Edits to a helical minibinder against a viral resolvase

A phenylalanine on a loop of the target, a viral resolvase, was the landmark of this site, which also spanned a helix and several strands. The starting binder was 69 residues long and met that surface with two helices.

Target sequence: MIWELHTMLESKIEKDSVAEAKKYGWFSFKVVSPNFRGAPDRAFIKDGMTVYIEYKQLGKKPTPLQSKVHQIFLDHGVTVHIATSVNETMEILNNEVN

Starting binder: SEEEEEEEEEIDELLTQIMRWLFQNIIQAFNNAGGDDGNKRLVRAFFRHSVRVMRRIRRRLRRRRRRRS

Here is the predicted structure of the unmutated complex.
Amino acid sequence: MIWELHTMLESKIEKDSVAEAKKYGWFSFKVVSPNFRGAPDRAFIKDGMTVYIEYKQLGKKPTPLQSKVHQIFLDHGVTVHIATSVNETMEILNNEVN
Amino acid sequence: SEEEEEEEEEIDELLTQIMRWLFQNIIQAFNNAGGDDGNKRLVRAFFRHSVRVMRRIRRRLRRRRRRRS
């Protein structure tokens, strides 16, 4: 039950974020990560910009492996963001446009 | 040291995994664009982005191999 509620909440945040971002012209898709732990959950694409977002429930942090992978991505031009809400998703995406 | 060598091998493996991941995501992005011409255009930009990142990683891996030689 608790595991299902946590999974539903993150999935709902992601789903609602996709719907909201689409209103502002963002295409997105769920990232496929078989055998690659630490990869982000979703990619958002607009006007030649690519933004990767990992969805977490409020108060949860990336694991040590996730943090290491995110840093390697950053070192090679891929920024992975953490979002815990639809509002946070839109703040991230709006900052990329500015 | 042996710890430094293991850490560098881990980084090389992660870089290889990231390149593989980028390639897989190009396919996934086109699959999710479907037949929508607007989304296909956006996915082509994502493809160009992904190729640039893979080139950076390939260059990094080549430099690491030369240092080990």

The loop residue was the target's Phe36. Each candidate below carried two binder edits made on the best design so far. All structures and binding effects here were predicted by computation, and none was measured in a laboratory.

Candidate 1. N39Q and L42F changed the second helix, where Asn39 had rested on the target's Phe27 and Leu42 on its Lys46. The variant was predicted to bind far more weakly than the starting design. It had no reliable pose, so crowding by the larger side chains remained only a guess.

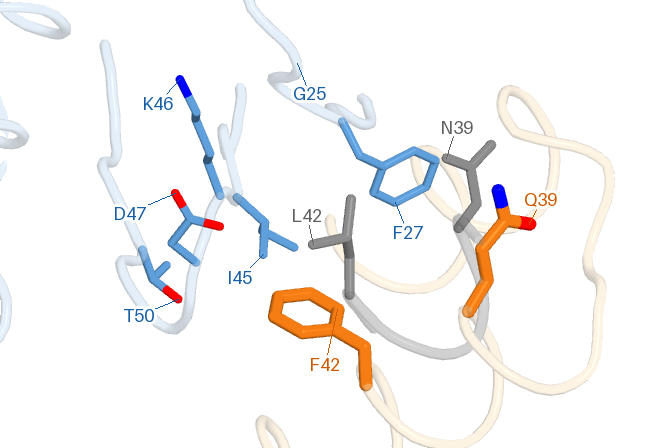
L42F and N39Q overlaid on the earlier pose near the target's Phe27, Ile45 and Lys46, with old side chains gray, new ones orange and target residues blue. Here and below, any dashes link polar atoms that lie close in one sampled model; the text follows the consensus of the predictions, so the two can differ.

Candidate 2. W21V and A29Y altered the first helix. Trp21 had sat among the target's Val31, Ser33, Phe36, Ala39, Pro40, Tyr52 and Phe73, hydrogen bonding to Ser33, while Ala29 lay against the target's Phe29. Under these edits, the modelled interface became much weaker, and the binder's placement was uncertain. Valine probably underfilled the largely hydrophobic pocket, though tyrosine may also have been too big for alanine's place.

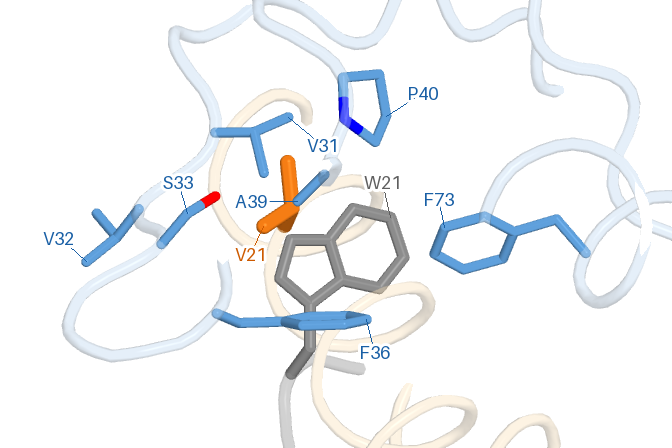
W21V overlaid on the earlier pose, with the target's Val31, Phe36, Pro40 and Phe73.

Candidate 3. L14Y and Q17I replaced Leu14, which had touched the target's Lys68 and Ile72, and Gln17, which had touched its Phe36. The computed outcome was strongly negative for binding. No dependable complex emerged, although a bulky ring or a newly β-branched side chain could have disturbed this stretch of the first helix.

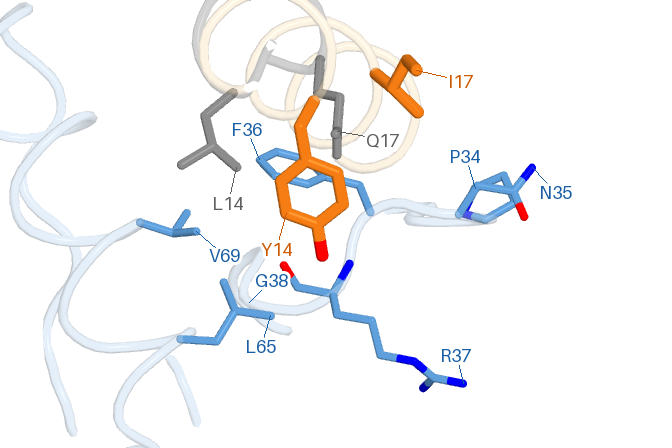
L14Y and Q17I overlaid on the earlier pose, near the target's Phe36, Leu65 and Val69.

Candidate 4. W21G removed the tryptophan from the pocket by the target's Phe36, and Q28M replaced a glutamine lying on the target's Phe29 and Val32. The model estimated that the pair greatly diminished binding, and it could not settle on a pose. Glycine would have left the pocket empty and loosened the helix, but the methionine's share was unknown.

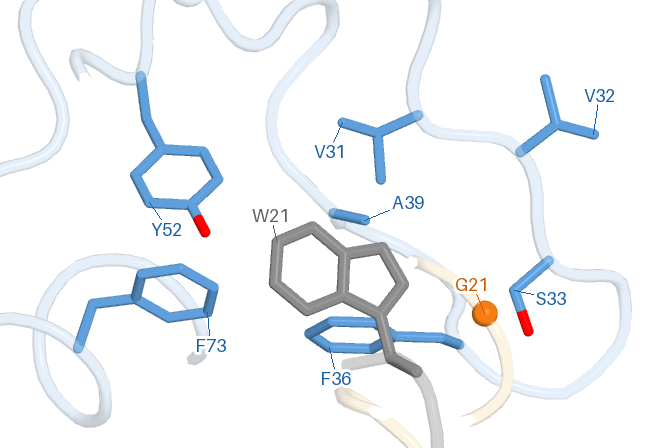
W21G, with the target's Val31, Phe36, Tyr52 and Phe73.

Candidate 5. L14F and V53H affected both helices: Leu14 had contacted the target's Lys68 and Ile72, and Val53 its Val78. With these in place, the binder appeared in prediction to fall far short of the best design so far. Its position was unresolved. A second ring tried at 14 hinted at limited room, though polar histidine may equally have spoiled a hydrophobic contact.

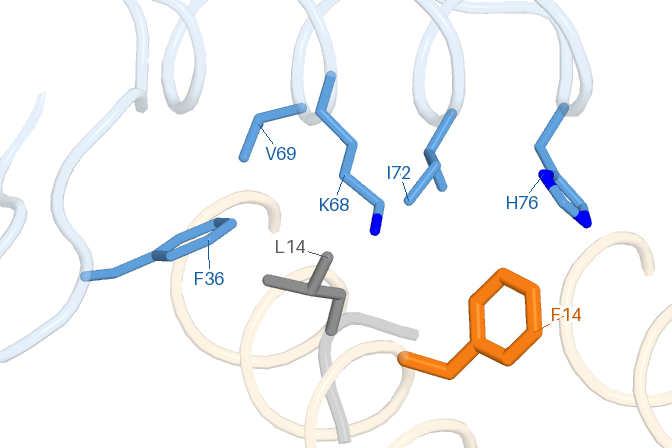
L14F overlaid on the earlier pose, beside the target's Lys68, Val69 and Ile72.

Candidate 6. E10P replaced the glutamate that formed a salt bridge with the target's Lys68, and A29H the alanine against the target's Phe29. This variant was expected to show much weaker binding and gave no trustworthy pose. Proline removes the charge and interrupts helical hydrogen bonding, while histidine needs more space than alanine, so either could have been responsible.

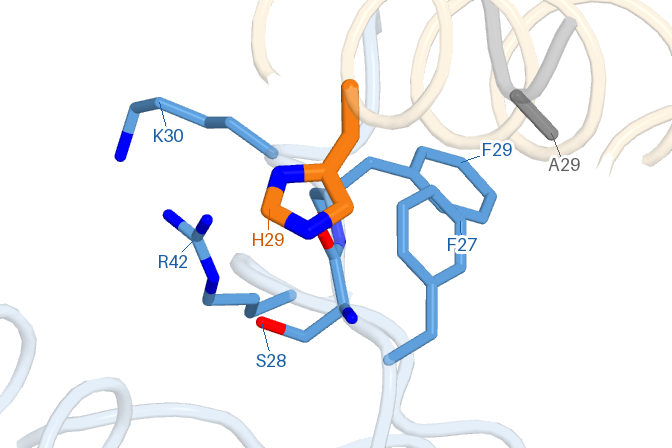
A29H overlaid on the earlier pose, near the target's Phe27, Phe29 and Lys30.

Candidate 7. N32D changed an asparagine resting on the target's Phe27 and Phe29, and A45S an alanine that only grazed its Gly48. The predicted interface weakened sharply, with no firm docking position. Aspartate is nearly the same shape as asparagine, so the cost of placing a charge against aromatic rings was a plausible cause, though not an isolated one.

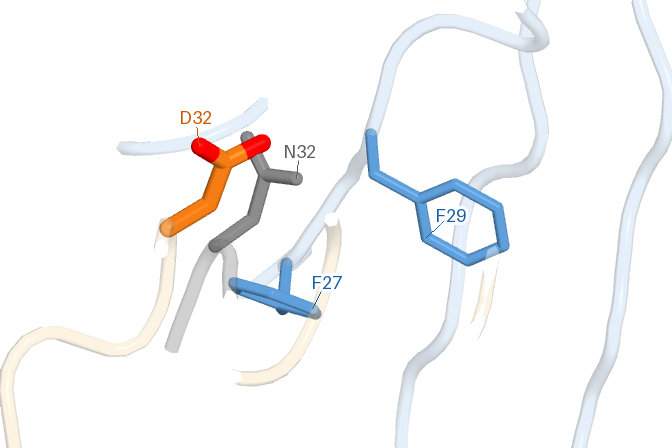
N32D, with the target's Phe27 and Phe29.

Candidate 8. I18V and I57S shortened two isoleucines. Ile18 had packed against the target's Phe36, Ile72 and Phe73, and Ile57 against its His76. Compared with the best design so far, the computed result was heavily unfavorable for binding. The pose was unreliable, but both edits removed nonpolar surface that had probably helped cover the target's helix.

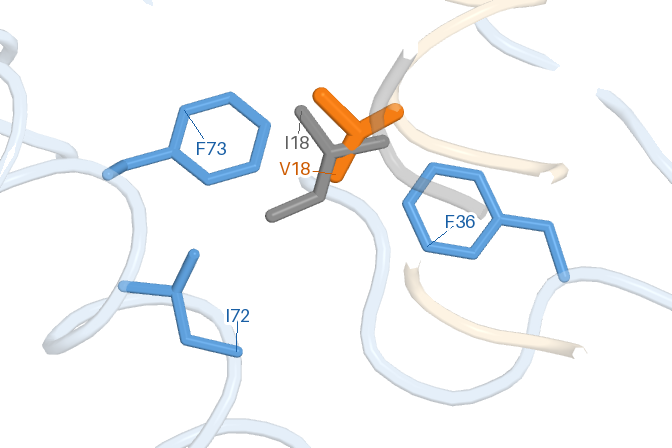
I18V, with the target's Phe36, Ile72 and Phe73.

Candidate 9. I18V, again facing the target's Phe36, Ile72 and Phe73, came with A29S at the contact with the target's Phe29. The model estimated a large loss of binding and found no convincing arrangement. The recurrence suggested that valine was too short at 18, although serine's polarity and lower helix preference could also have mattered.

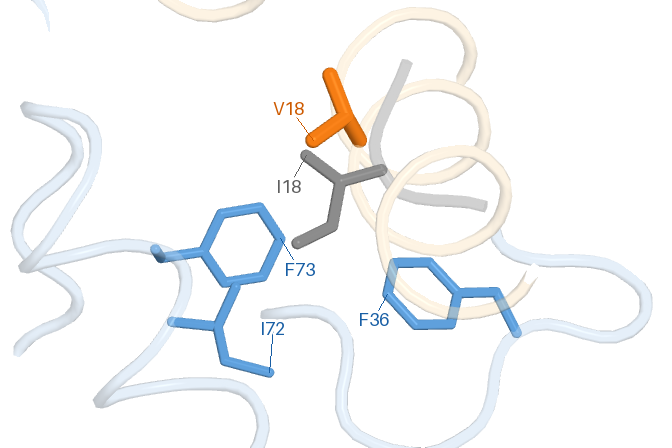
I18V overlaid on the earlier pose, with the target's Phe36, Ile72 and Phe73.

Candidate 10. E7Y replaced a glutamate that had only brushed the target's Lys68, and N32V the asparagine on its Phe27 and Phe29. With both in place, the binder was predicted to underperform the starting design by a wide margin. There was no credible pose to explain why. Valine's failure to help, after aspartate's, hinted that position 32 might depend on asparagine's particular shape and neutral amide.

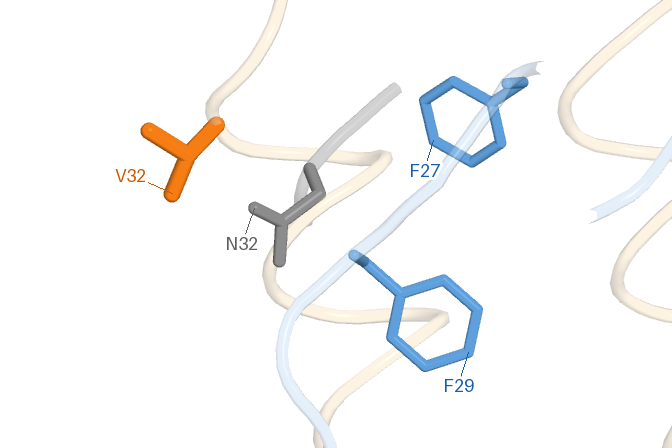
N32V overlaid on the earlier pose, with the target's Phe27 and Phe29.

Candidate 11. F46Y added a hydroxyl to a ring lying among the target's Phe29, Ile45, Thr50 and Tyr52. R56K replaced an arginine that packed against the target's His76 and hydrogen bonded to its backbone. The variant was predicted to bind more strongly and became the best design so far. Tyr46 kept the ring's contacts and added a hydrogen bond to the target's Tyr52. Lys56 kept the packing but lost the backbone bond, while the binder's Arg60 gained a salt bridge with the target's Asp75. The hydroxyl was a likely contributor, since it supplied a polar partner without sacrificing packing.

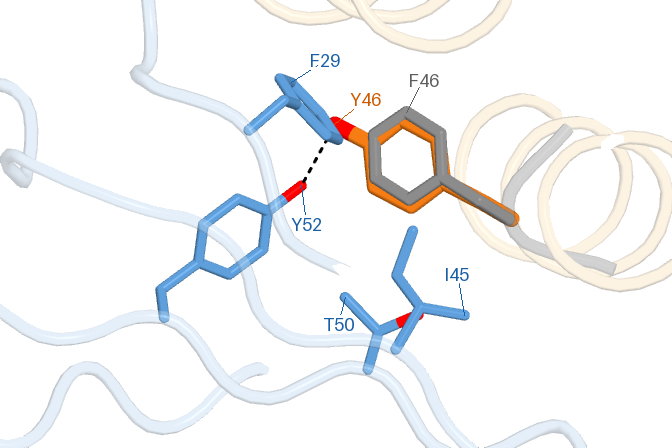
F46Y, with the target's Phe29, Ile45, Thr50 and Tyr52.

Candidate 12. W21F changed the ring in the pocket by the target's Phe36, and K56R restored arginine where lysine had leaned on the target's His76. Under these edits, the modelled interface became stronger, and both were carried forward. Phe21 touched the same residues as tryptophan had, suggesting that a smaller aromatic ring sufficed where valine, glycine and their partner edits had not. Arg56 recovered the backbone hydrogen bond, which may also have helped. Elsewhere, the binder's Gln24 reached the target's Pro34, its His49 traded packing on the target's Thr50 for a hydrogen bond to the Gly77 backbone, and its Arg60 lost the salt bridge.

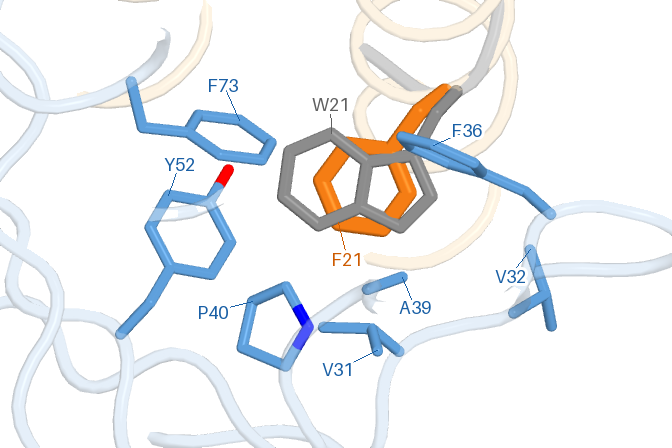
W21F, with the target's Val31, Phe36, Pro40, Tyr52 and Phe73.

Candidate 13. L15M replaced a leucine that scarcely reached the target's Ile72 and His76, and I18M the isoleucine against its Phe36, Ile72 and Phe73. The computed outcome was positive for binding, making this the best design so far. Met15 now packed against His76, and Met18 retained the isoleucine's partners. Long, flexible side chains probably fitted this surface more closely, consistent with the earlier valine results. The binder's Arg60 also gained a hydrogen bond to the target's His76, and its His49 returned from the target's Gly77 to Thr50.

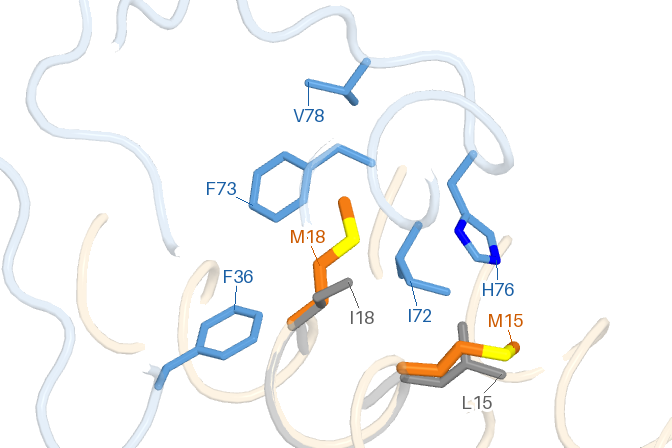
I18M and L15M, with the target's Phe36, Ile72, Phe73 and His76.

Candidate 14. N39G removed the side chain touching the target's Phe27, and R56Y replaced the arginine bonded to the backbone of its His76. The model estimated that binding fell steeply, and left the pose undetermined. Losing that bond alone seemed an insufficient explanation, since lysine had been tolerated without it. Tyrosine's bulk or the loss of asparagine were other possibilities.

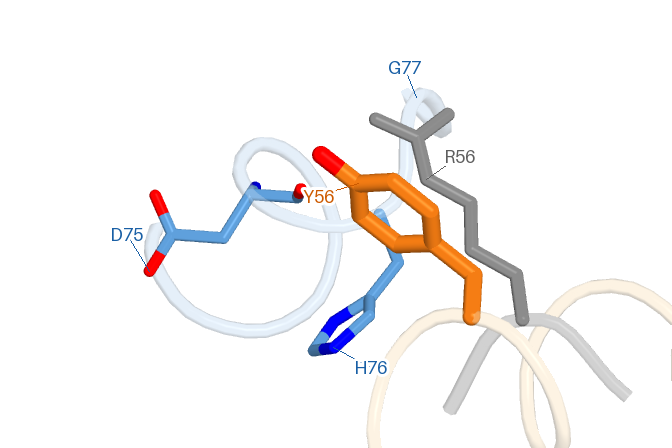
R56Y overlaid on the earlier pose, near the target's Asp75, His76 and Gly77.

Candidate 15. F21E replaced the ring in the pocket by the target's Phe36, and A29Y the alanine on the target's Phe29. With these edits, the predicted binding was far below that of the best design so far, and no pose was well supported. Burying a carboxylate among hydrophobic residues would be costly, and tyrosine may again have crowded position 29.

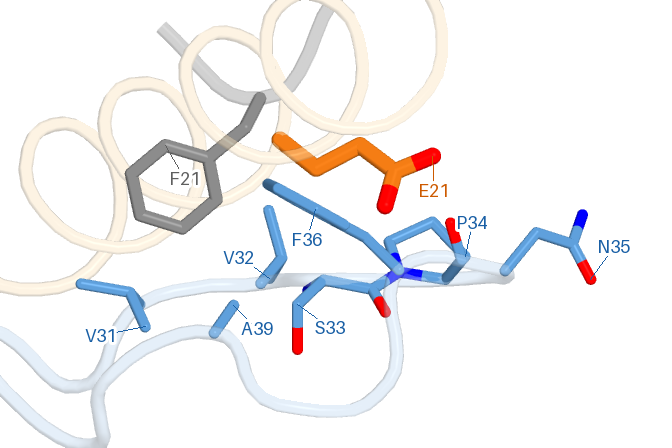
F21E overlaid on the earlier pose, with the target's Val31, Ser33, Phe36 and Ala39.

Candidate 16. Q28G removed a glutamine that packed against the target's Phe29 and Val32 and by now hydrogen bonded to its Lys30 backbone. L42F replaced the leucine on the target's Lys46. The variant was expected to bind about as well as the best design so far and was not kept. Gly28 only skimmed the target's Phe29, while Phe42 lay against its Phe27 and Ile45. The binder's Asn25 gained packing on the target's Val32, its His49 packed against and hydrogen bonded to the target's Tyr52, and its Val43 left Phe27. Gains and losses may have cancelled. Phe42's fit cast suspicion on N39Q in candidate 1, though the backgrounds differed.

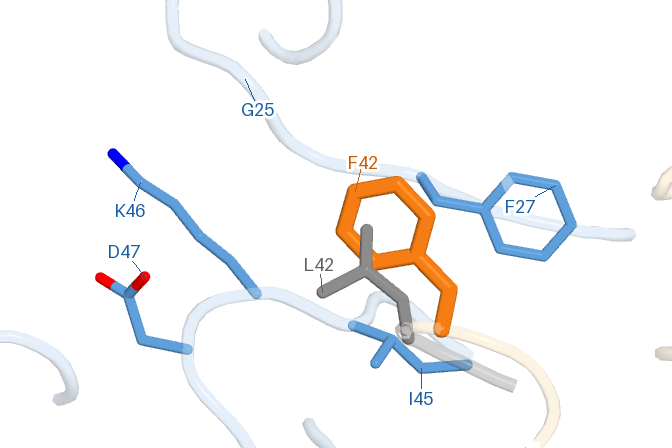
L42F, with the target's Phe27, Ile45 and Lys46.

The overall best was candidate 13, which carried L15M, I18M, W21F and F46Y. Its interface was modelled with confidence, and it was predicted to bind far better than the starting design.

Final binder: SEEEEEEEEEIDELMTQMMRFLFQNIIQAFNNAGGDDGNKRLVRAYFRHSVRVMRRIRRRLRRRRRRRS

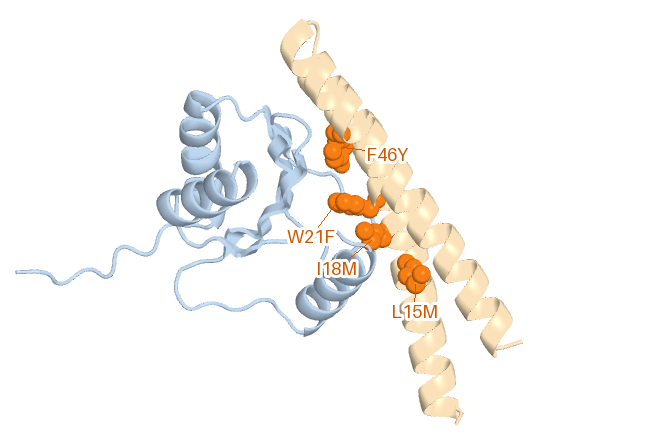
The final complex, with the target pale blue, the binder pale orange and the side chains changed from the start as orange spheres.

Because edits came in pairs, every single-position preference was an inference. The predictions favored an aromatic ring at binder position 21, in the pocket lined by the target's Phe36 and Phe73, with methionines at 15 and 18 along the target's helix. They favored tyrosine at 46 to pack against and hydrogen bond with the target's Tyr52, and retained arginines at 56 and 60 against its His76. The binder's Glu10, Leu14, Ala29, Asn32, Asn39, Val53 and Ile57 looked worth keeping, whereas 28 and 42 tolerated a joint change. The predictions weighed against small or charged residues at 21, valine at 18, rings at 14 and anything larger than alanine at 29.